# A nanobody against the helical face of ribonuclease VapC

A protein surface that mixes hydrophobic and charged side chains poses a problem of fit. A binder must cover the hydrophobic groups closely without stranding the polar ones away from water. Here that surface is a largely helical face of ribonuclease VapC, from an unclassified Candidatus Micrarchaeota archaeon, and the binder is a nanobody.

Target sequence: MDYVDANIIIYAFLDEGAKSEACKRLLTDADLVTSSLSLDEVAYKLFKKVSPAFASTALKILLSSPRLAIVPFQHEHFSVFTELVESGIYPRDAVHAATALKSNCKFIYSEDGDFDRLSIPRKTPW

Starting nanobody: QVQLQESGGGLVQAGGSLRLSCAASGSDVSKYMVGWYRQAPGKQREFVAISYSAFPYSAGSVKGRFTISRDNAKNTVYLQMNSLEPEDTAVYYCNVQTLRGDYWGQGTQVTVSA

All structures and all gains or losses in binding are computed predictions, and none has been checked by experiment. Residues are numbered sequentially along each chain rather than by an antibody scheme. Every mutation is in the nanobody, whose binding loops are CDR1, CDR2 and CDR3. Each trial modifies the best design so far, called the reference, and is compared with it.

## The loops along the target helices

Trial 1 combines A54→Q in CDR2 with Q97→M and T98→V in CDR3. A54 rests against target K24, Q97 hydrogen-bonds to target T57, and T98 grazes target V50 and F54. The variant comes out far behind in the prediction, with no reliable binding pose. Methionine cannot reproduce the glutamine's hydrogen bond, which may contribute.

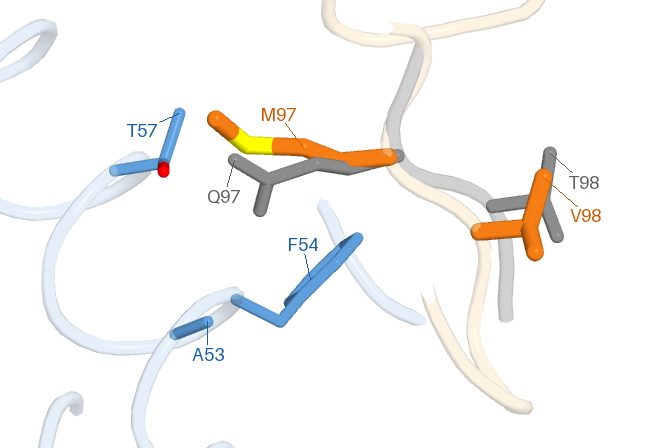
Q97→M and T98→V, laid onto the earlier pose near target A53, F54 and T57, with old side chains gray, new ones orange and target residues blue. The close-ups each come from a single predicted structure, whose polar contacts are dashed; some don't hold up in repeat predictions, and the text doesn't count them.

Trial 2 makes M33→F, Y57→A and L99→P, one mutation in each loop. M33 lies against target F13, F54, T57 and I61, Y57 against target S65 and P66, and L99 against target V50 and F54. The prediction puts this combination behind. Its pose is too uncertain to show which mutation is responsible.

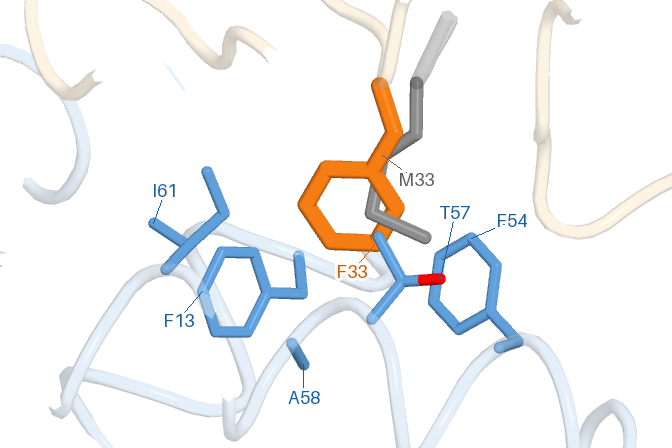
M33→F beside target F13, F54, T57, A58 and I61.

Trial 3 repeats Y57→A and L99→P, now with Y52→W in CDR2. Y52 hydrogen-bonds to the backbone of target A12 and contacts F13, K24 and I61. This design comes out ahead in the prediction and becomes the reference. W52 gives up the hydrogen bond but spreads across target A12, F13, K24, L27 and I61, so the broader ring plausibly covers this mostly nonpolar patch better. P99 meets target L14 and F54, while A57 keeps only faint contact. Some other CDR2 contacts lapse, but the binder's K31, Y32 and S53 gain hydrogen bonds. The contrast with trial 2 points toward tryptophan, although position 33 also differs.

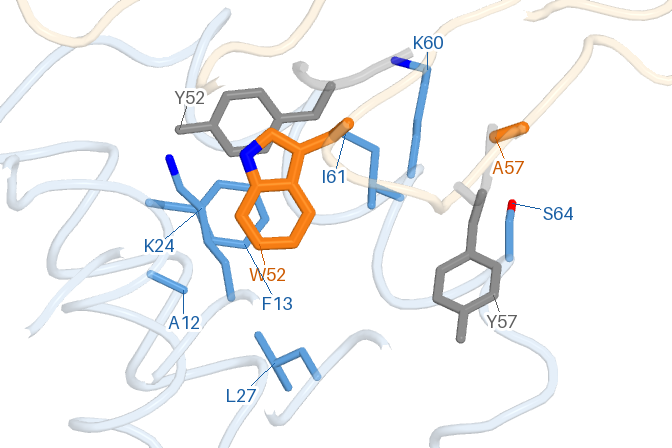
Y52→W and Y57→A among target A12, F13, K24, L27, K60, I61 and S64.

## The hydrophobic centre and its polar rim

Trial 4 introduces W52→R, F55→L and R100→G. Beside the tryptophan, F55 in CDR2 covers target L27, T28, I61 and S65, while R100 in CDR3 forms a salt bridge with target E16. The result falls far behind in the prediction and has no dependable pose. Placing a charge in the hydrophobic patch and removing the salt bridge are both plausible costs.

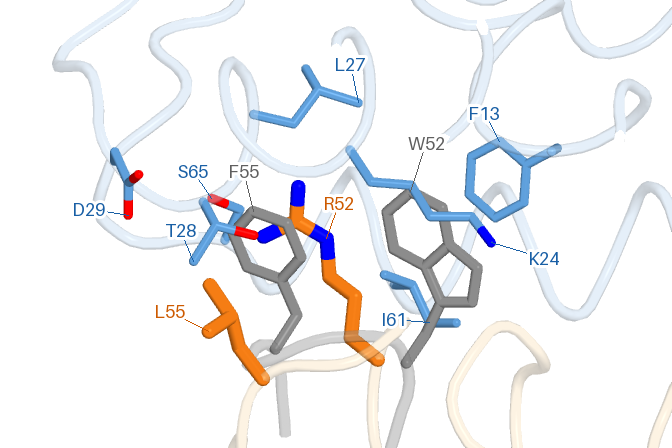
W52→R and F55→L, laid onto the earlier pose near target F13, K24, L27, T28 and I61.

Trial 5 pairs M33→G with R100→N, replacing the methionine that contacts target F13, F54, T57, A58 and I61, and the arginine that pairs with E16. Predicted binding ends up far behind, and the pose is unresolved. Glycine would leave a gap over hydrophobic surface, and asparagine is short and uncharged.

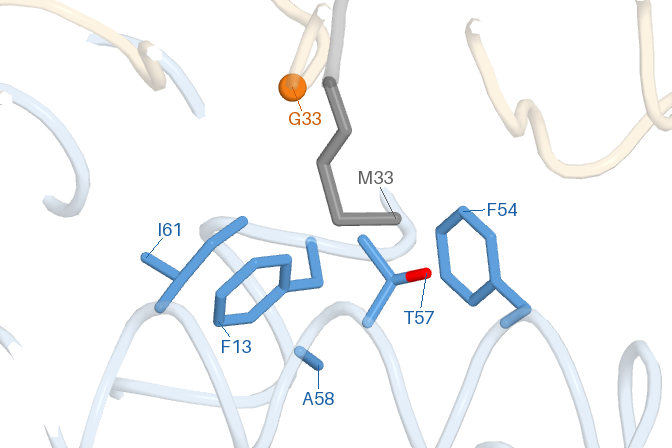
M33→G facing target F13, F54, T57, A58 and I61.

Trial 6 tests A54→F, F55→N and P99→V. A54 only brushes target T28, F55 lies over L27 and its neighbours, and P99 contacts L14 and F54. The variant comes out behind in the prediction. The new phenylalanine reaches target F13, L27, T28, I61 and L62, N55 hydrogen-bonds to the backbone of target I61 and S64, and V99 trades target F54 for V50. Meanwhile W52 loses target L27, M33 loses A58, and S53 loses its hydrogen bond to T28. The new contacts may simply displace better ones.

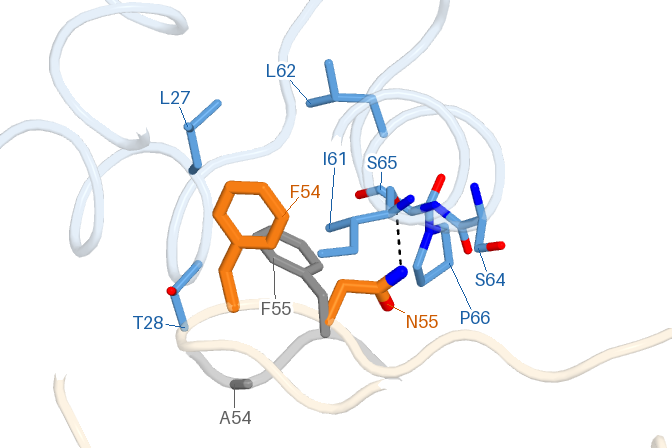
F55→N and A54→F near target L27, T28, I61, L62, S64 and S65.

Trial 7 applies Y32→W in CDR1 and Q97→E, changing residues that hydrogen-bond to target E16 and T57, respectively. In the prediction, the pair finishes behind. E97 keeps its bond, W32 merely leans against E16, and F55 slips off target T28. The lost hydrogen bond could matter, as could a negative charge partly shielded from water.

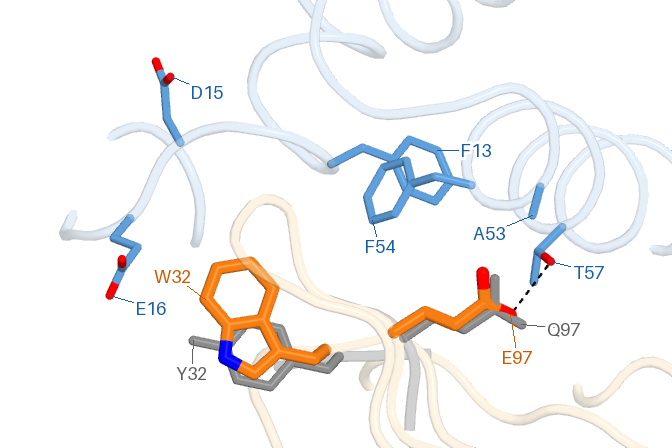
Q97→E and Y32→W near target E16, F54 and T57.

Trial 8 makes K31→M and P99→H. The backbone of K31 in CDR1 hydrogen-bonds to target K24, and P99 sits against L14 and F54. This design also comes out behind in the prediction. M31 contacts K24 without the bond, H99 keeps only L14, and the binder's Y32 and M33 lose target E16 and A58, respectively. Polar histidine probably suits this hydrophobic spot less well than proline.

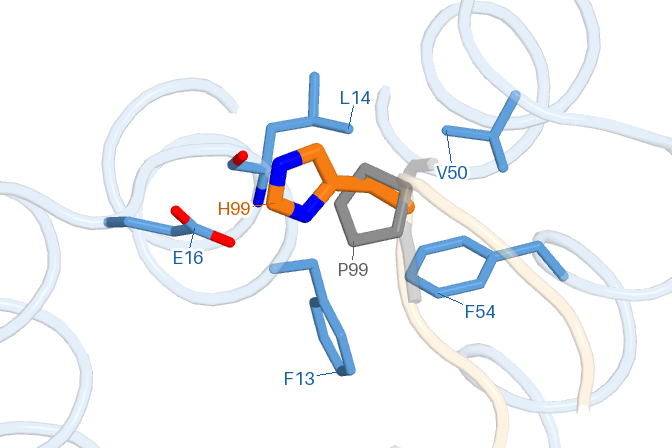
P99→H beside target L14, V50 and F54.

Trial 9 brings together Y32→V, Q97→P and R100→W. Y32 and R100 both engage target E16, and Q97 bonds to T57. The prediction places the variant far behind, without a credible pose. None of the replacements is likely to reproduce those polar links, and proline may also distort the base of CDR3.

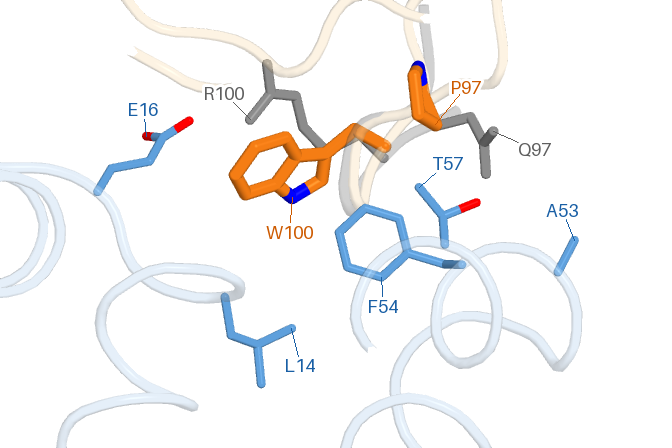
Q97→P and R100→W near target L14, E16, F54 and T57.

Trial 10 tries F55→H and R100→D, altering the ring over target L27 and I61 and the partner of E16. It lands far behind in the prediction, with its placement uncertain. Aspartate should repel the glutamate that arginine attracts. Every replacement of R100 has accompanied a large predicted loss, though never as a lone mutation.

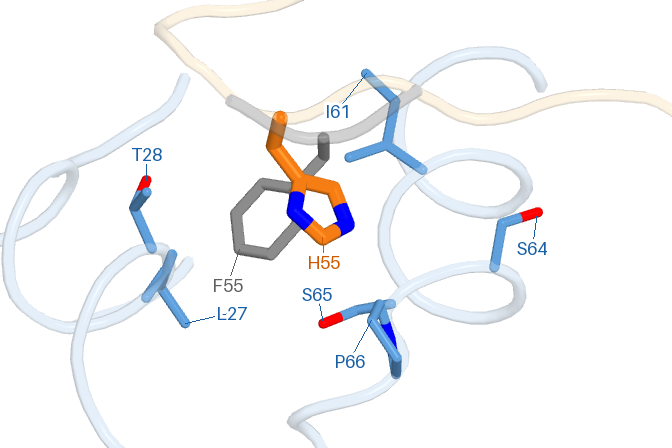
F55→H beside target L27, T28, I61 and S65.

## CDR2 and the neighbouring loops

Trial 11 changes CDR2 with I50→P, W52→T and P56→Q. I50 contacts target T57 and I61, W52 spans the patch around F13, and P56 skims S64. The design comes out far behind in the prediction, and no trustworthy pose emerges. Threonine is probably too small to replace tryptophan, and proline may disrupt the strand entering the loop.

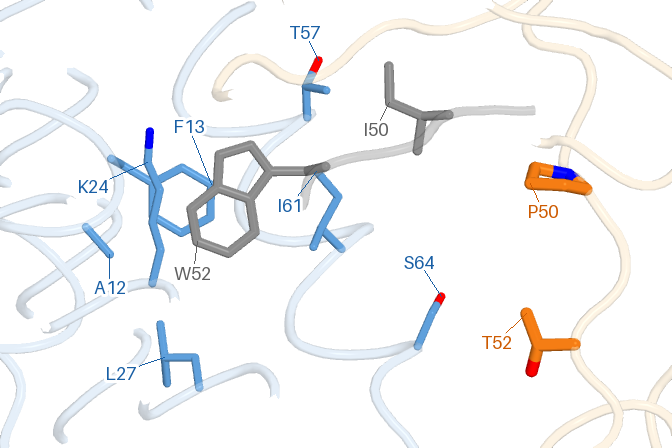
W52→T and I50→P, laid onto the earlier pose near target A12, F13, K24, L27, T57 and I61.

Trial 12 combines K31→N and S53→I. K31 bonds through its backbone to target K24, and S53 hydrogen-bonds to T28. The pair moves ahead in the prediction and is carried forward. Both bonds disappear, and both new side chains settle against K24. Isoleucine may suit the hydrocarbon stem of that lysine, while asparagine removes a like charge from its vicinity.

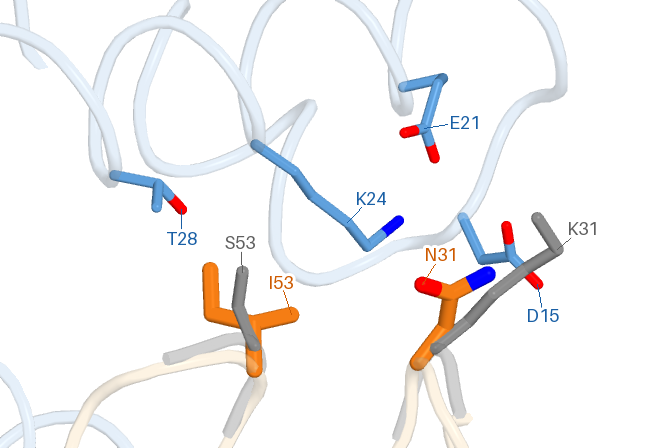
K31→N and S53→I near target D15, E21, K24 and T28.

Trial 13 makes W52→I and T98→Y, at the broad contact around target F13 and the marginal one with V50 and F54. The outcome is far behind in the prediction, with no settled pose. Tyrosine may crowd CDR3, but the repeated losses on replacing W52 suggest a need for a large, flat ring as well as hydrophobicity.

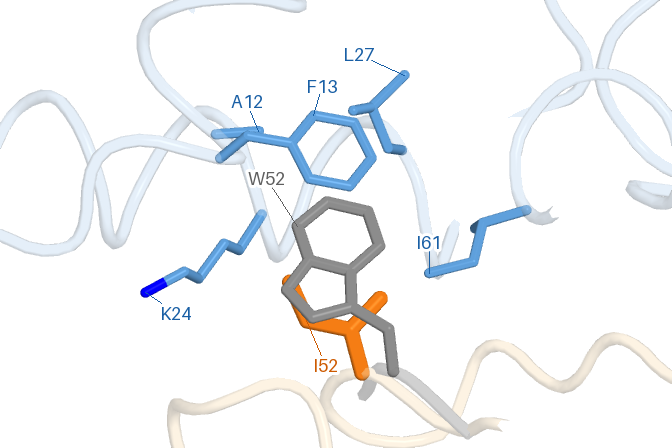
W52→I facing target A12, F13, K24, L27 and I61.

Trial 14 introduces A57→S and P99→V. A57 lightly touches target K60, I61 and S64, and P99 meets L14 and F54. The variant trails the reference in the prediction. S57 gains hydrogen bonds to target S64 and the K60 backbone, but V99 again exchanges target F54 for V50. As in trial 6, added hydrogen bonds may fail to repay lost hydrophobic contact.

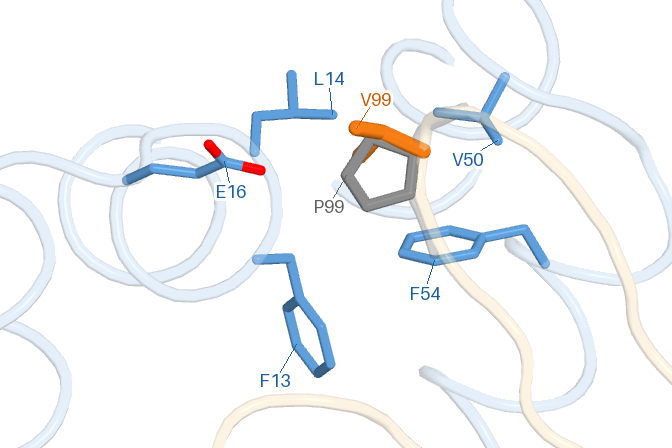
P99→V near target L14, V50 and F54.

Trial 15 tests F55→L and P56→V. F55 now contacts target L27, I61 and S65, while P56 just reaches S64. This design comes out ahead in the prediction and is the new reference. L55 keeps only I61, V56 remains marginal, and framework residue Y37 gains a hydrogen bond to target T57. The local contacts do not explain the gain, though removing proline might relax the loop. Leucine at 55 thus seems an unlikely main cause of the loss in trial 4.

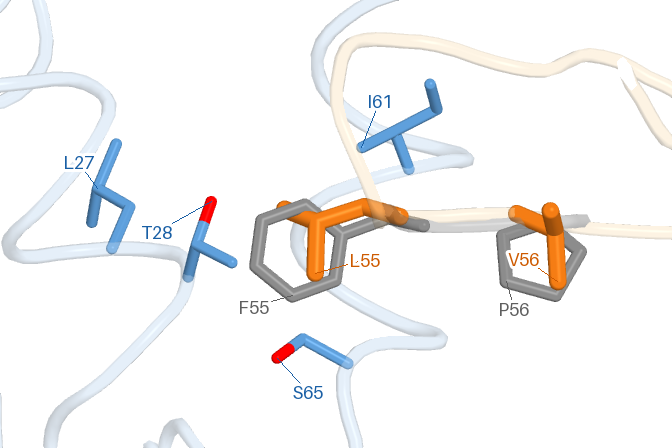
F55→L and P56→V near target L27, T28, I61 and S65.

Trial 16 pairs Y32→F with L55→H. Y32 by now has no lasting target contact, and L55 rests on target I61. The two designs come out about level in the prediction, so the reference stands. F32 grazes target E16, and H55 hydrogen-bonds to target S65 and the L27 backbone while retaining I61. W52, however, loses target K24, so gains and losses may cancel. This tolerance of histidine casts further suspicion on R100→D in trial 10.

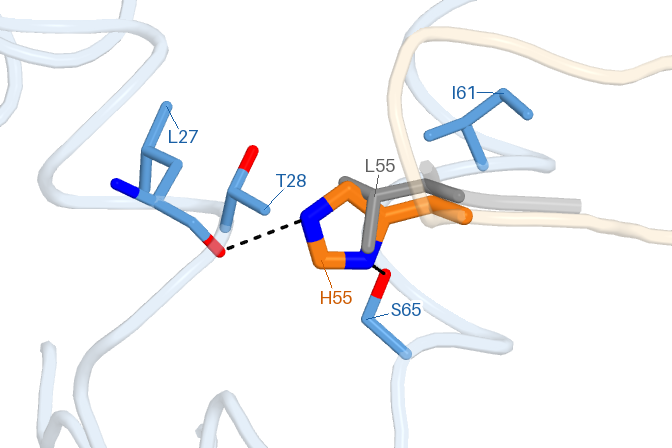
L55→H beside target L27, T28, I61 and S65.

## CDR1 and its surroundings

Trial 17 makes M33→F, V34→A and A54→G. M33 contacts target F13, F54, T57 and A58, V34 has no persistent contact, and A54 brushes T28. The prediction puts this variant ahead, and all three mutations are kept. F33 adds target I61, and the binder's I53 and L55 both reach T28, although Y37 loses its hydrogen bond and Q97 its contact with target F54. A34 and G54 make no stable contacts but may let the loops settle. Since M33→F also appears in trial 2, its value seems to depend on its neighbours.

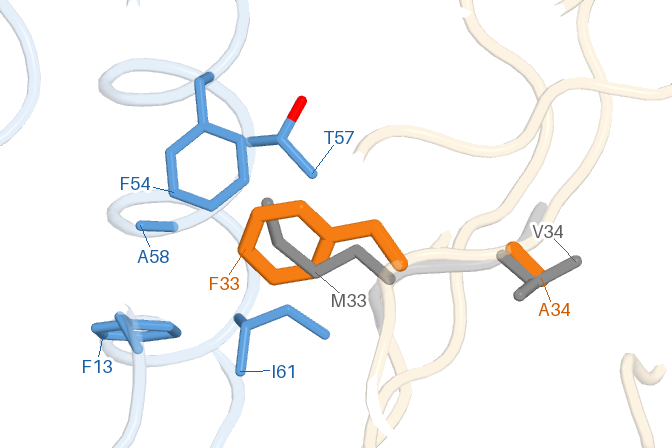
M33→F and V34→A near target F13, F54, T57, A58 and I61.

Trial 18 applies S30→K, Y32→D and T98→S. S30 has no regular target partner, Y32 skims target E16, and T98 skims V50 and F54. The variant comes out roughly even in the prediction and is not adopted. K30 and D32 make no lasting contact and S98 remains marginal, suggesting that these positions now contribute little.

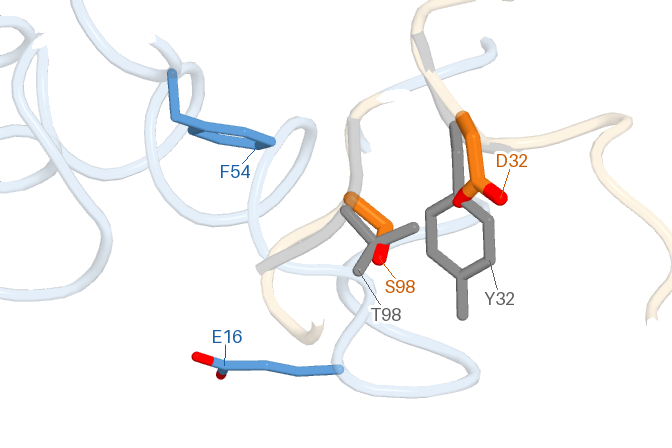
T98→S and Y32→D near target E16 and F54.

## What the target asks of a binder

The best design is that of trial 17, which also carries the mutations from trials 3, 12 and 15. It comes out far ahead of the start in the prediction, with a confidently modelled interface.

Final nanobody: QVQLQESGGGLVQAGGSLRLSCAASGSDVSNYFAGWYRQAPGKQREFVAISWIGLVASAGSVKGRFTISRDNAKNTVYLQMNSLEPEDTAVYYCNVQTPRGDYWGQGTQVTVSA

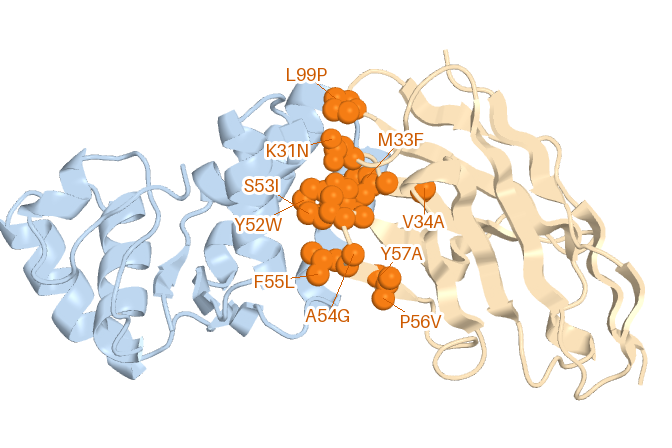
The whole final complex, with the target pale blue, the binder pale orange and side chains that differ from the start as orange spheres.

The predictions favor broad hydrophobic coverage around target F13 and I61, supplied by the binder's aromatic W52 and F33 and supported by aliphatic I50 and L55. They also favor a compact proline at 99 against target L14 and F54, and nonpolar I53 against target K24 and T28. The binder's framework F47 and small A57 meet target K60.

Neutral amides supply the polar links, with N31 bonding to target E21 and Q97 to target T57. Keeping R100 is prudent, although its salt bridge to target E16 is not among the final design's main contacts.

Because mutations came in groups, individual preferences remain inferences. The predictions argue against smaller or charged residues at 52, glycine at 33, valine or histidine at 99, and replacing Q97 or R100. Above all, they discourage adding hydrogen bonds at the edge at the expense of the central hydrophobic fit.